Side-chain swaps in a nanobody against aspartate kinase

The starting design is a 119-residue nanobody with no reliably predicted position on its target, an aspartate kinase from Burkholderiales. All structures and binding outcomes here come from computation, and none has been measured.

Target, possibly a single domain of the enzyme: MHEGTTNLRTLIASMSPVLNRERVACVNLALGEKAPDGIPGSAIIGTFREQEGLTVFVELGVAERFNLKISFRAAWITLLLRSDLSSAGLTAAFSGALGAVGISCNVVAATYHDHIFVPLEAADDAMGVLEQLQRDAASQNGMTLQ

Starting nanobody: QVQLQESGGGLVQAGGSLRLSCAASGYIDGIIFMGWYRQAPGKEREFVAAITTDGHTFYADSVKGRFTISRDNAKNTVYLQMNSLKPEDTAVYYCAALDLEDSYLTFYWGQGTQVTVSS

Co-folded model of the target and the binder:
């Protein structure tokens, strides 16, 4: 526990949250439903297979242009810290801090980075929480992140 | 350990104002933010407002535009200015501090101060 605490504080101090320019739409394609032709593959941020169909995370402007049925809209935050340097405690720390101020989030631990999706209207507040958490961890380590 | 001391609650008529204060003492270096939560009888405690050490503020939708949180860093004190109070704001208001300890977050709570808004 204490050894992980030292590593965790360093990870939090280094996590480097960045708000992506792209806004995200979550769309469900039901079983047997086909995506409209012409959606660029580069606009698809990710997919998740469910019993009810395929969940597609797609750039918001593309979802709107193709008149897709949007379940919810999200802001997309990427932690620049590489995910192979991450630990289980990092997710608990930032998701707990967001939850404390009423911001729900979805987290994807991808190959290179962790990604955080928050309600679109909460983007600035989520960045504020993550940046404060990072600054506080850096302060306690006796380091200034630059 | 962090200790929190609230003050400023009371009885006020609808449309009125109150200002709550919370002073933090003890080992406060790890505090990420301080804020206010409230609990009405028979309801769960709910978030009201918070402010980070760097001054970024957060508000529940139900209080945006009416409540303002601020911080005096020299006194380690946060304030909640509550304007345009409604009977629905009646609750015990708790000061809270969220601290990062080791590998998990810790909440510290004050004892609470009653705010009653009469119609």
């Amino acid at each position: 526990m204490h050894e992980g605490t030292t590593n965790l504080r360093t990870l939090i101090a280094s996590m480097s949250p960045v708000l992506n320019r792209e806004r995200v739409a979550c769309v469900n394609l039901a079983l047997g439903e086909k995506a409209p032709d012409g959606i660029p593959g580069s606009a698809i941020i990710g997919t998740f297979r469910e019993q009810e169909g395929l969940t597609v995370f797609v750039e918001l402007g593309v979802a709107e242009r193709f008149n897709l049925k949007i379940s919810f809209r999200a802001a997309w935050i990427t932690l620049l810290l590489r995910s192979d340097l991450s630990s289980a405690g990092l997710t608990a720390a930032f998701s707990g801090a967001l939850g404390a101020v009423g911001i729900s989030c979805n987290v994807v631990a991808a190959t290179y980075h962790d990604h955080i999706f928050v309600p679109l209207e909460a983007a600035d507040d989520a960045m504020g929480v993550l940046e404060q958490l990072q600054r506080d961890a850096a302060s306690q380590n006796g380091m200034t992140l630059q | 350990q962090v200790q929190l001391q609230e003050s400023g609650g009371g009885l006020v008529q609808a449309g009125g104002s109150l200002r709550l204060s919370c002073a933090a003492s003890g080992y406060i270096d790890g505090i990420i933010f301080m804020g206010w939560y409230r609990q009405a009888p028979g309801k769960e405690r709910e978030f009201v407002a918070a402010i980070t050490t760097d001054g970024h503020t957060f508000y529940a939708d139900s209080v945006k535009g009416r409540f303002t949180i601020s911080r005096d860093n020299a006194k380690n004190t946060v304030y909640l200015q509550m304007n345009s109070l409604k009977p629905e704001d009646t609750a015990v208001y708790y000061c809270a501090a969220l601290d990062l300890e080791d590998s998990y977050l810790t909440f510290y709570w004050g004892q609470g101060t009653q705010v009653t808004v009469s119609s």

Numbering runs sequentially along each chain, without an antibody scheme. Swaps are always in the nanobody, and each variant is built on and compared with the running best.

1. What do I32→V in CDR1 and F58→Y in CDR2 do, when neither old residue has dependable contacts? The variant ranks higher and becomes the running best. V32 rests on target D136, and Y58 lies against target V101, D125 and V129. Tyrosine plausibly suits this partly greasy, partly polar patch, but either swap could be responsible.

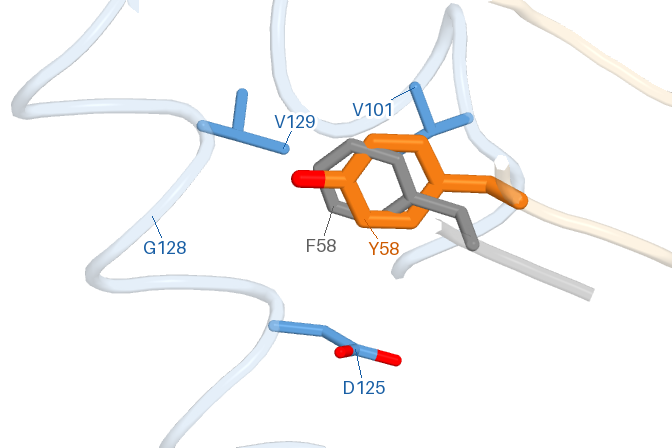
F58→Y beside target V101, D125, G128 and V129, with the old side chain gray, the new one orange and target residues blue. The close-ups each come from a single predicted structure, whose polar contacts are dashed; the discussion ignores those that don't recur across predictions.

2. How does Y58→N fare, replacing the ring against target V101, D125 and V129? Predicted affinity is far lower, and the nanobody has no settled placement. Small, polar asparagine probably cannot cover the two valines as an aromatic ring does.

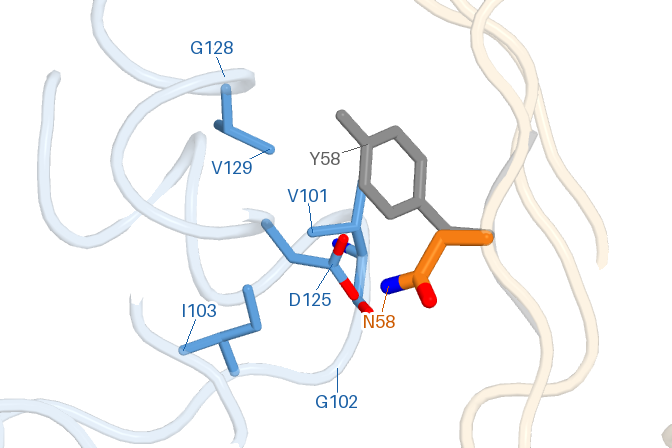
Y58→N, overlaid on the earlier pose, with target V101, D125 and V129.

3. What follows from F33→V in CDR1 with L100→Q in CDR3? F33 touches target A97 and V129, while L100 nestles among target L8, I12 and A137 and makes a backbone hydrogen bond to R9. The calculation strongly disfavors the pair and finds no convincing arrangement. Both swaps reduce hydrophobic surface, so either could be the cause.

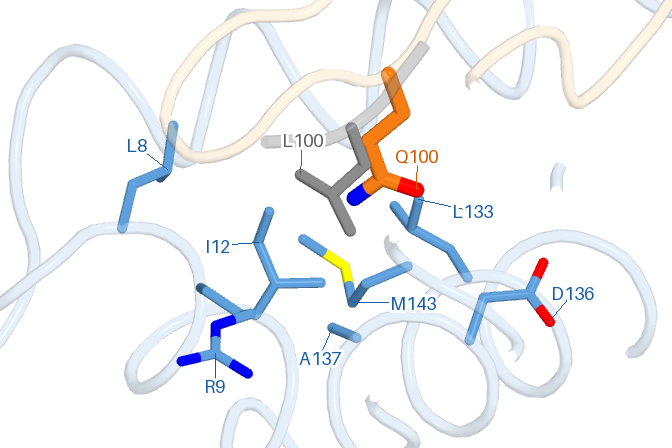
L100→Q among target L8, R9, I12 and A137.

4. Where does S103→D rank, given that this CDR3 serine only grazes target L8? It ranks better and is carried forward. D103 brushes target N7 and L8, and nanobody Y58 gains a hydrogen bond to the backbone of target V129. Such faint local contacts do not clearly explain the gain.

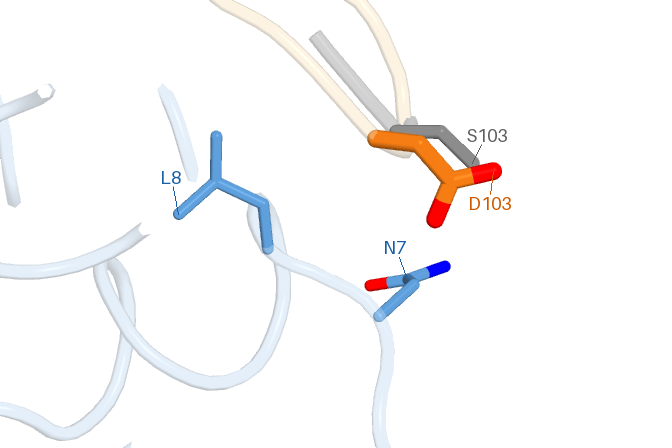
S103→D near target N7 and L8.

5. What happens when L100→D changes the side chain lying against target L8, I12 and A137? By the model, the variant is much less likely to bind, and it loses its defined position. This single swap suggests that the hydrophobic patch cannot compensate a carboxylate for giving up its surrounding water.

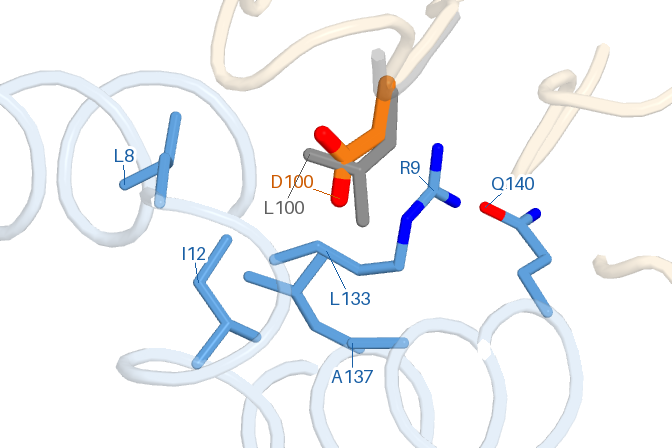
L100→D, overlaid on the earlier pose, with target L8, I12 and A137.

6. How do G30→N and D102→Y compare with the running best? G30 has no steady partner; D102 touches target N7, pairs backbone to backbone with L8 and R9, and forms a salt bridge with R9. The variant ranks lower. N30 reaches target Q140, and Y102 keeps the backbone pairing and hydrogen-bonds to target N7. Losing the salt bridge and nanobody Y58's hydrogen bond may outweigh these additions, though neither swap is isolated.

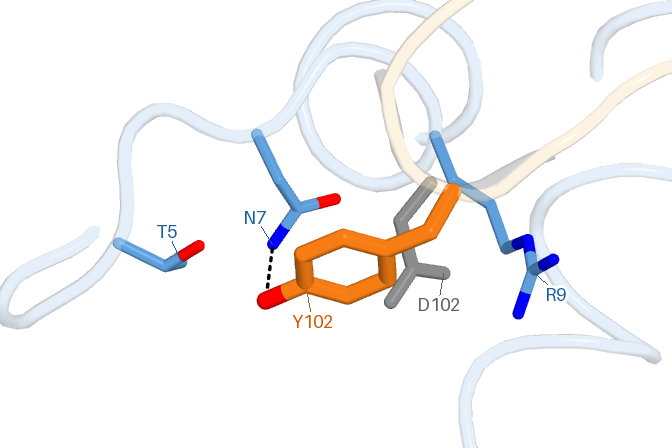
D102→Y with target T5, N7 and R9.

7. What is the effect of E101→S, at a CDR3 residue that scarcely meets target R9? Predicted affinity is higher, making this the running best. S101 scarcely meets that arginine too, and nanobody Y58 loses its hydrogen bond to target V129. The contacts leave the improvement unexplained.

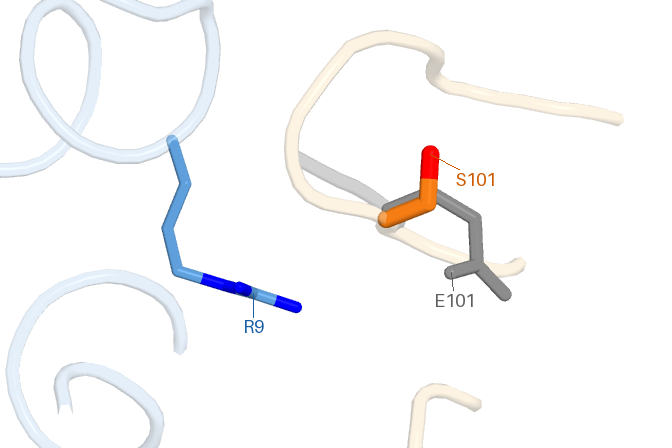
E101→S beside target R9.

8. What comes of combining D54→S and L105→K? D54 in CDR2 leans on target Q132 and forms a salt bridge with R135, while L105 in CDR3 covers target A93. The pair ranks far worse, with no trustworthy pose. Removing a charge pair could be costly, as could placing lysine against a nonpolar surface.

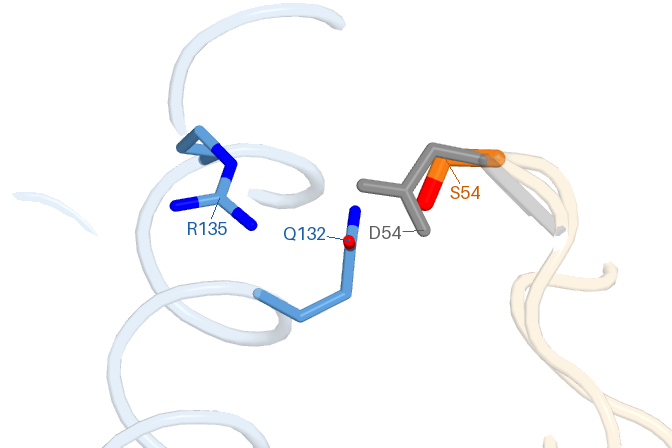
D54→S, overlaid on the earlier pose, with target Q132 and R135.

9. How does the model treat T53→I, where the CDR2 threonine hydrogen-bonds to target Q132 and D136 and rests on the latter? The swap is strongly disfavored. I53 only skims those residues. Isoleucine branches like threonine but has no hydroxyl, which points to the hydrogen bonds as the important feature.

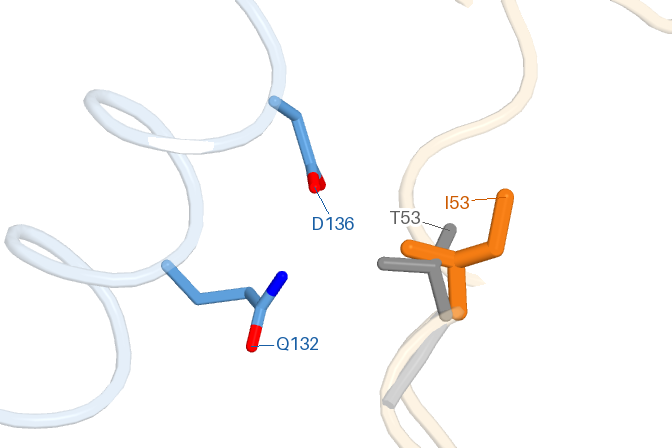
T53→I facing target Q132 and D136.

10. What about F33→M with L105→W, when F33 now sits on target A100 and L105 on target A93? Predicted affinity is much lower, and the complex becomes uncertain. Both replacements are hydrophobic, so shape may matter: tryptophan could be too bulky, or methionine too flexible.

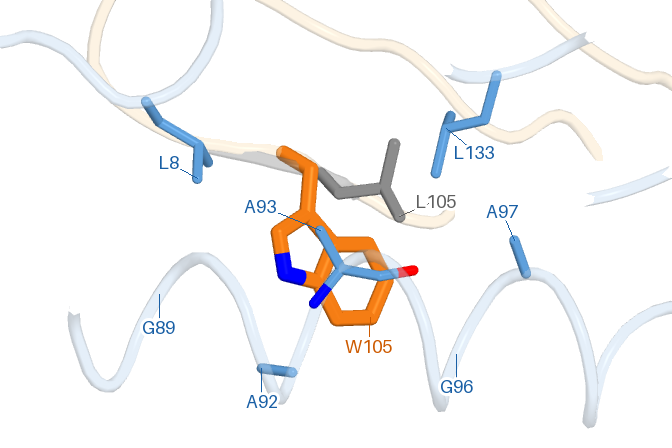
L105→W near target A92, A93, G96 and A97.

11. Which way does F107→M move the design, given that this CDR3 ring lies on target A100? The calculation favors it, and it is kept. M107 touches that alanine only lightly, nanobody F47 loses contact with it, and nanobody Y58 regains its bond to the target V129 backbone. A slimmer side chain may ease the fit, though the contacts give no clear reason.

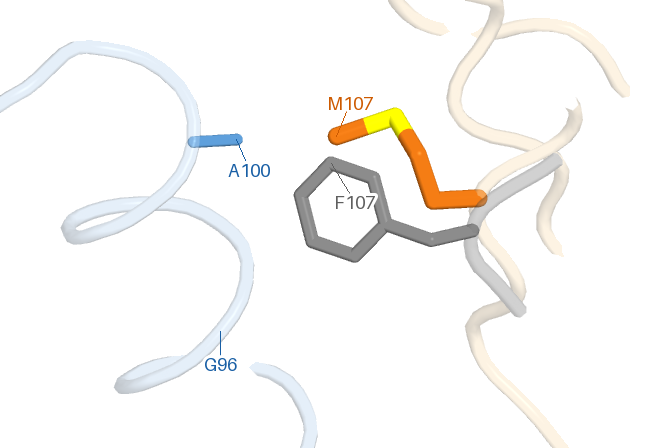
F107→M beside target G96 and A100.

12. What results from D29→Q together with L100→T? D29 in CDR1 hardly reaches target Q140 and Q146; L100 contacts target I12 and A137, with its backbone bonded to R9. The variant ranks far lower and cannot be placed with confidence. A shorter, more polar residue at 100 is a plausible cause, but Q29 may contribute.

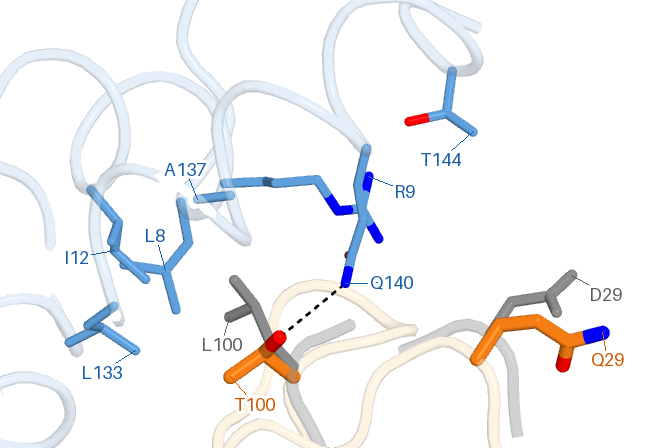
L100→T and D29→Q with target R9, I12, A137 and Q140.

13. How do F33→L and H56→R fare, with F33 now just brushing target A97 and H56 in CDR2 lacking a consistent contact? Predicted affinity is far higher, and the variant becomes the running best. L33 settles on target A100, while R56 forms a salt bridge with target D125 and a hydrogen bond to the D124 backbone. Nanobody F47 also meets target A100 and G102. Charge pairing and closer packing may both help; their shares are unknown.

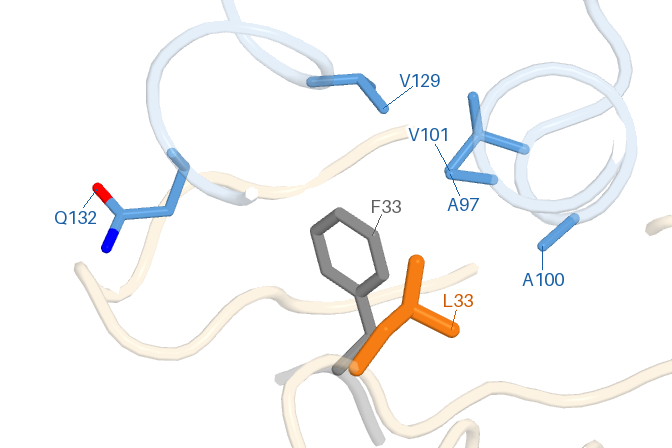
F33→L among target A97, A100, V101 and V129.

14. What does T53→Q do at the position that hydrogen-bonds to target Q132 and D136? It ranks worse. Q53 makes only glancing contact with target D136, and nanobody V32 and L33 come away from target L133 and A100, respectively. Polarity alone seems insufficient, since glutamine is probably too long to reproduce threonine's bonds.

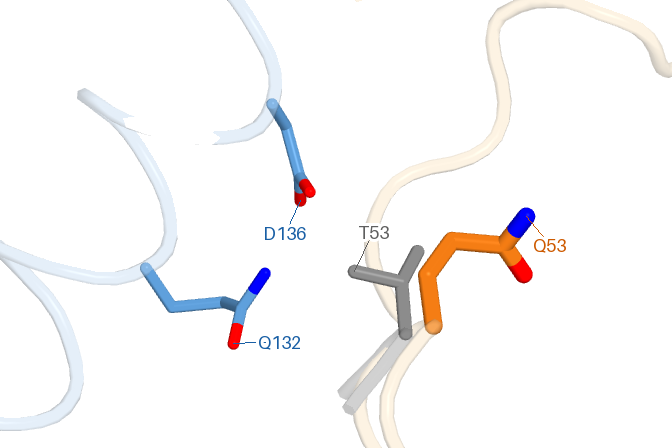
T53→Q facing target Q132 and D136.

15. Where do L33→V and A50→N leave the design? L33 rests on target A100, and A50 lightly touches target A100 and V101. The model finds binding much less likely and gives no firm placement. Valine may be too short, consistent with the earlier V33 variant, or asparagine may crowd a nonpolar spot. Neither is tested alone.

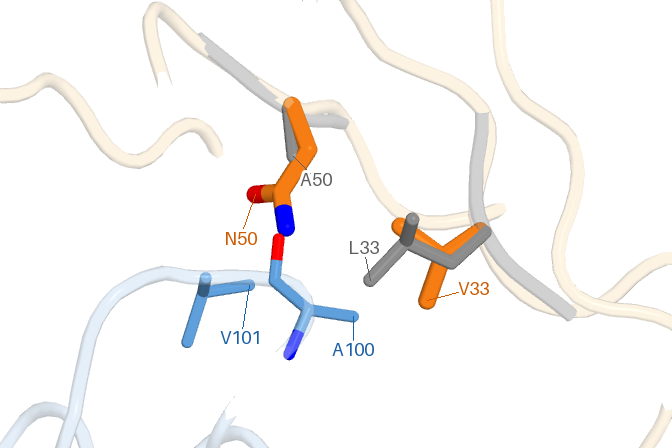
L33→V and A50→N, overlaid on the earlier pose, with target A100 and V101.

16. What happens with Y58→R and S101→W, where Y58 covers target V101, D125 and V129 and S101 grazes target R9? The pair ranks far lower, without a reliable binding arrangement. Arginine may replace the ring poorly despite the nearby aspartate, or tryptophan may disturb CDR3.

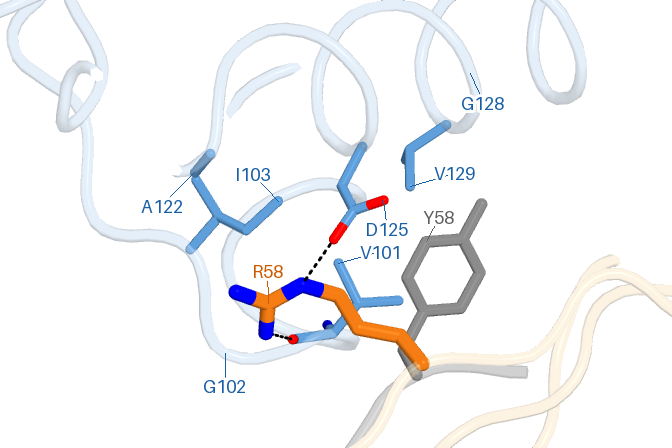
Y58→R near target V101, D125 and V129.

17. How does L100→V compare, given that leucine lies against target R9, I12 and A137 and bonds to R9 through its backbone? Predicted affinity is lower. V100 keeps that bond but packs only against target I12, and nanobody D102 loses its backbone pairing with target R9. Valine appears greasy enough to preserve the pose but too short to fill the site.

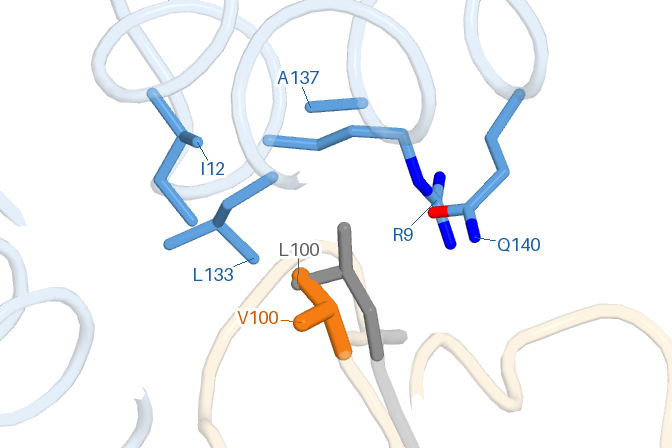
L100→V among target R9, I12 and A137.

18. What follows from D54→E with Y104→S, when D54 leans on target Q132 and Y104 only skims target L8? The variant ranks about the same, so the running best stands. E54 keeps its contact and adds a salt bridge to target R135, while S104 stays peripheral. Lost packing of nanobody V32 on target L133, and L33 on target A100, may offset the bridge.

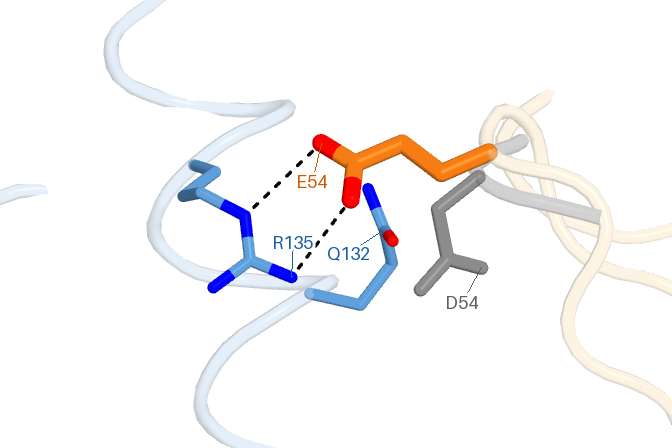
D54→E beside target Q132 and R135.

The best design overall is variant 13, carrying I32→V, F33→L, H56→R, F58→Y, E101→S, S103→D and F107→M. It ranks far above the start and has a confidently predicted interface.

Its sequence: QVQLQESGGGLVQAGGSLRLSCAASGYIDGIVLMGWYRQAPGKEREFVAAITTDGRTYYADSVKGRFTISRDNAKNTVYLQMNSLKPEDTAVYYCAALDLSDDYLTMYWGQGTQVTVSS

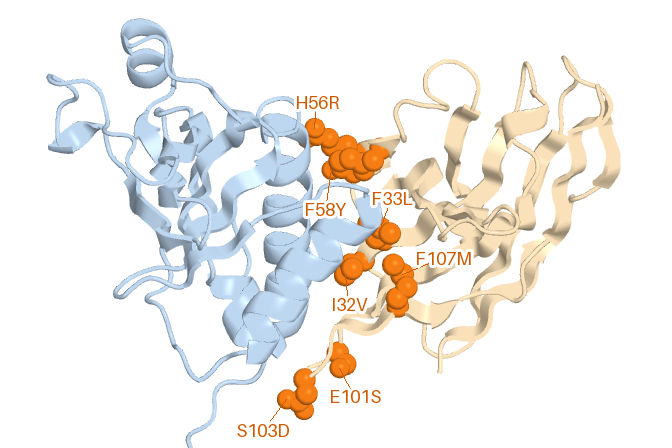
The final complex, with the target pale blue, the nanobody pale orange and side chains that differ from the start as orange spheres.

The predictions favor a binder that covers the nonpolar faces of this target's helices with well-sized side chains. They prefer leucine at 100 against target I12 and A137, and tyrosine at 58 over target V101 and V129. Nanobody L33, Y37, F47 and M107 gather around target A100, while V32, L98 and L105 cover target L133, A97 and A93, respectively.

Around this packing, the favored design places specific polar partners: a short hydroxyl side chain at 53 for target Q132 and D136, arginine at 56 for target D124 and D125, and aspartate at 102 for target R9. Either acid appears acceptable at 54. The preferences at 33, 54, 56, 102 and 105 rest on paired swaps and are less certain. Nanobody S101 and D103 are each favored despite little direct contact.

The calculations argue against charging or shortening L100, exchanging Y58's ring for a small polar group, or replacing T53 with a larger side chain that lacks its hydroxyl. An added hydrogen bond or salt bridge does not reliably raise predicted affinity when other contacts are lost along with it.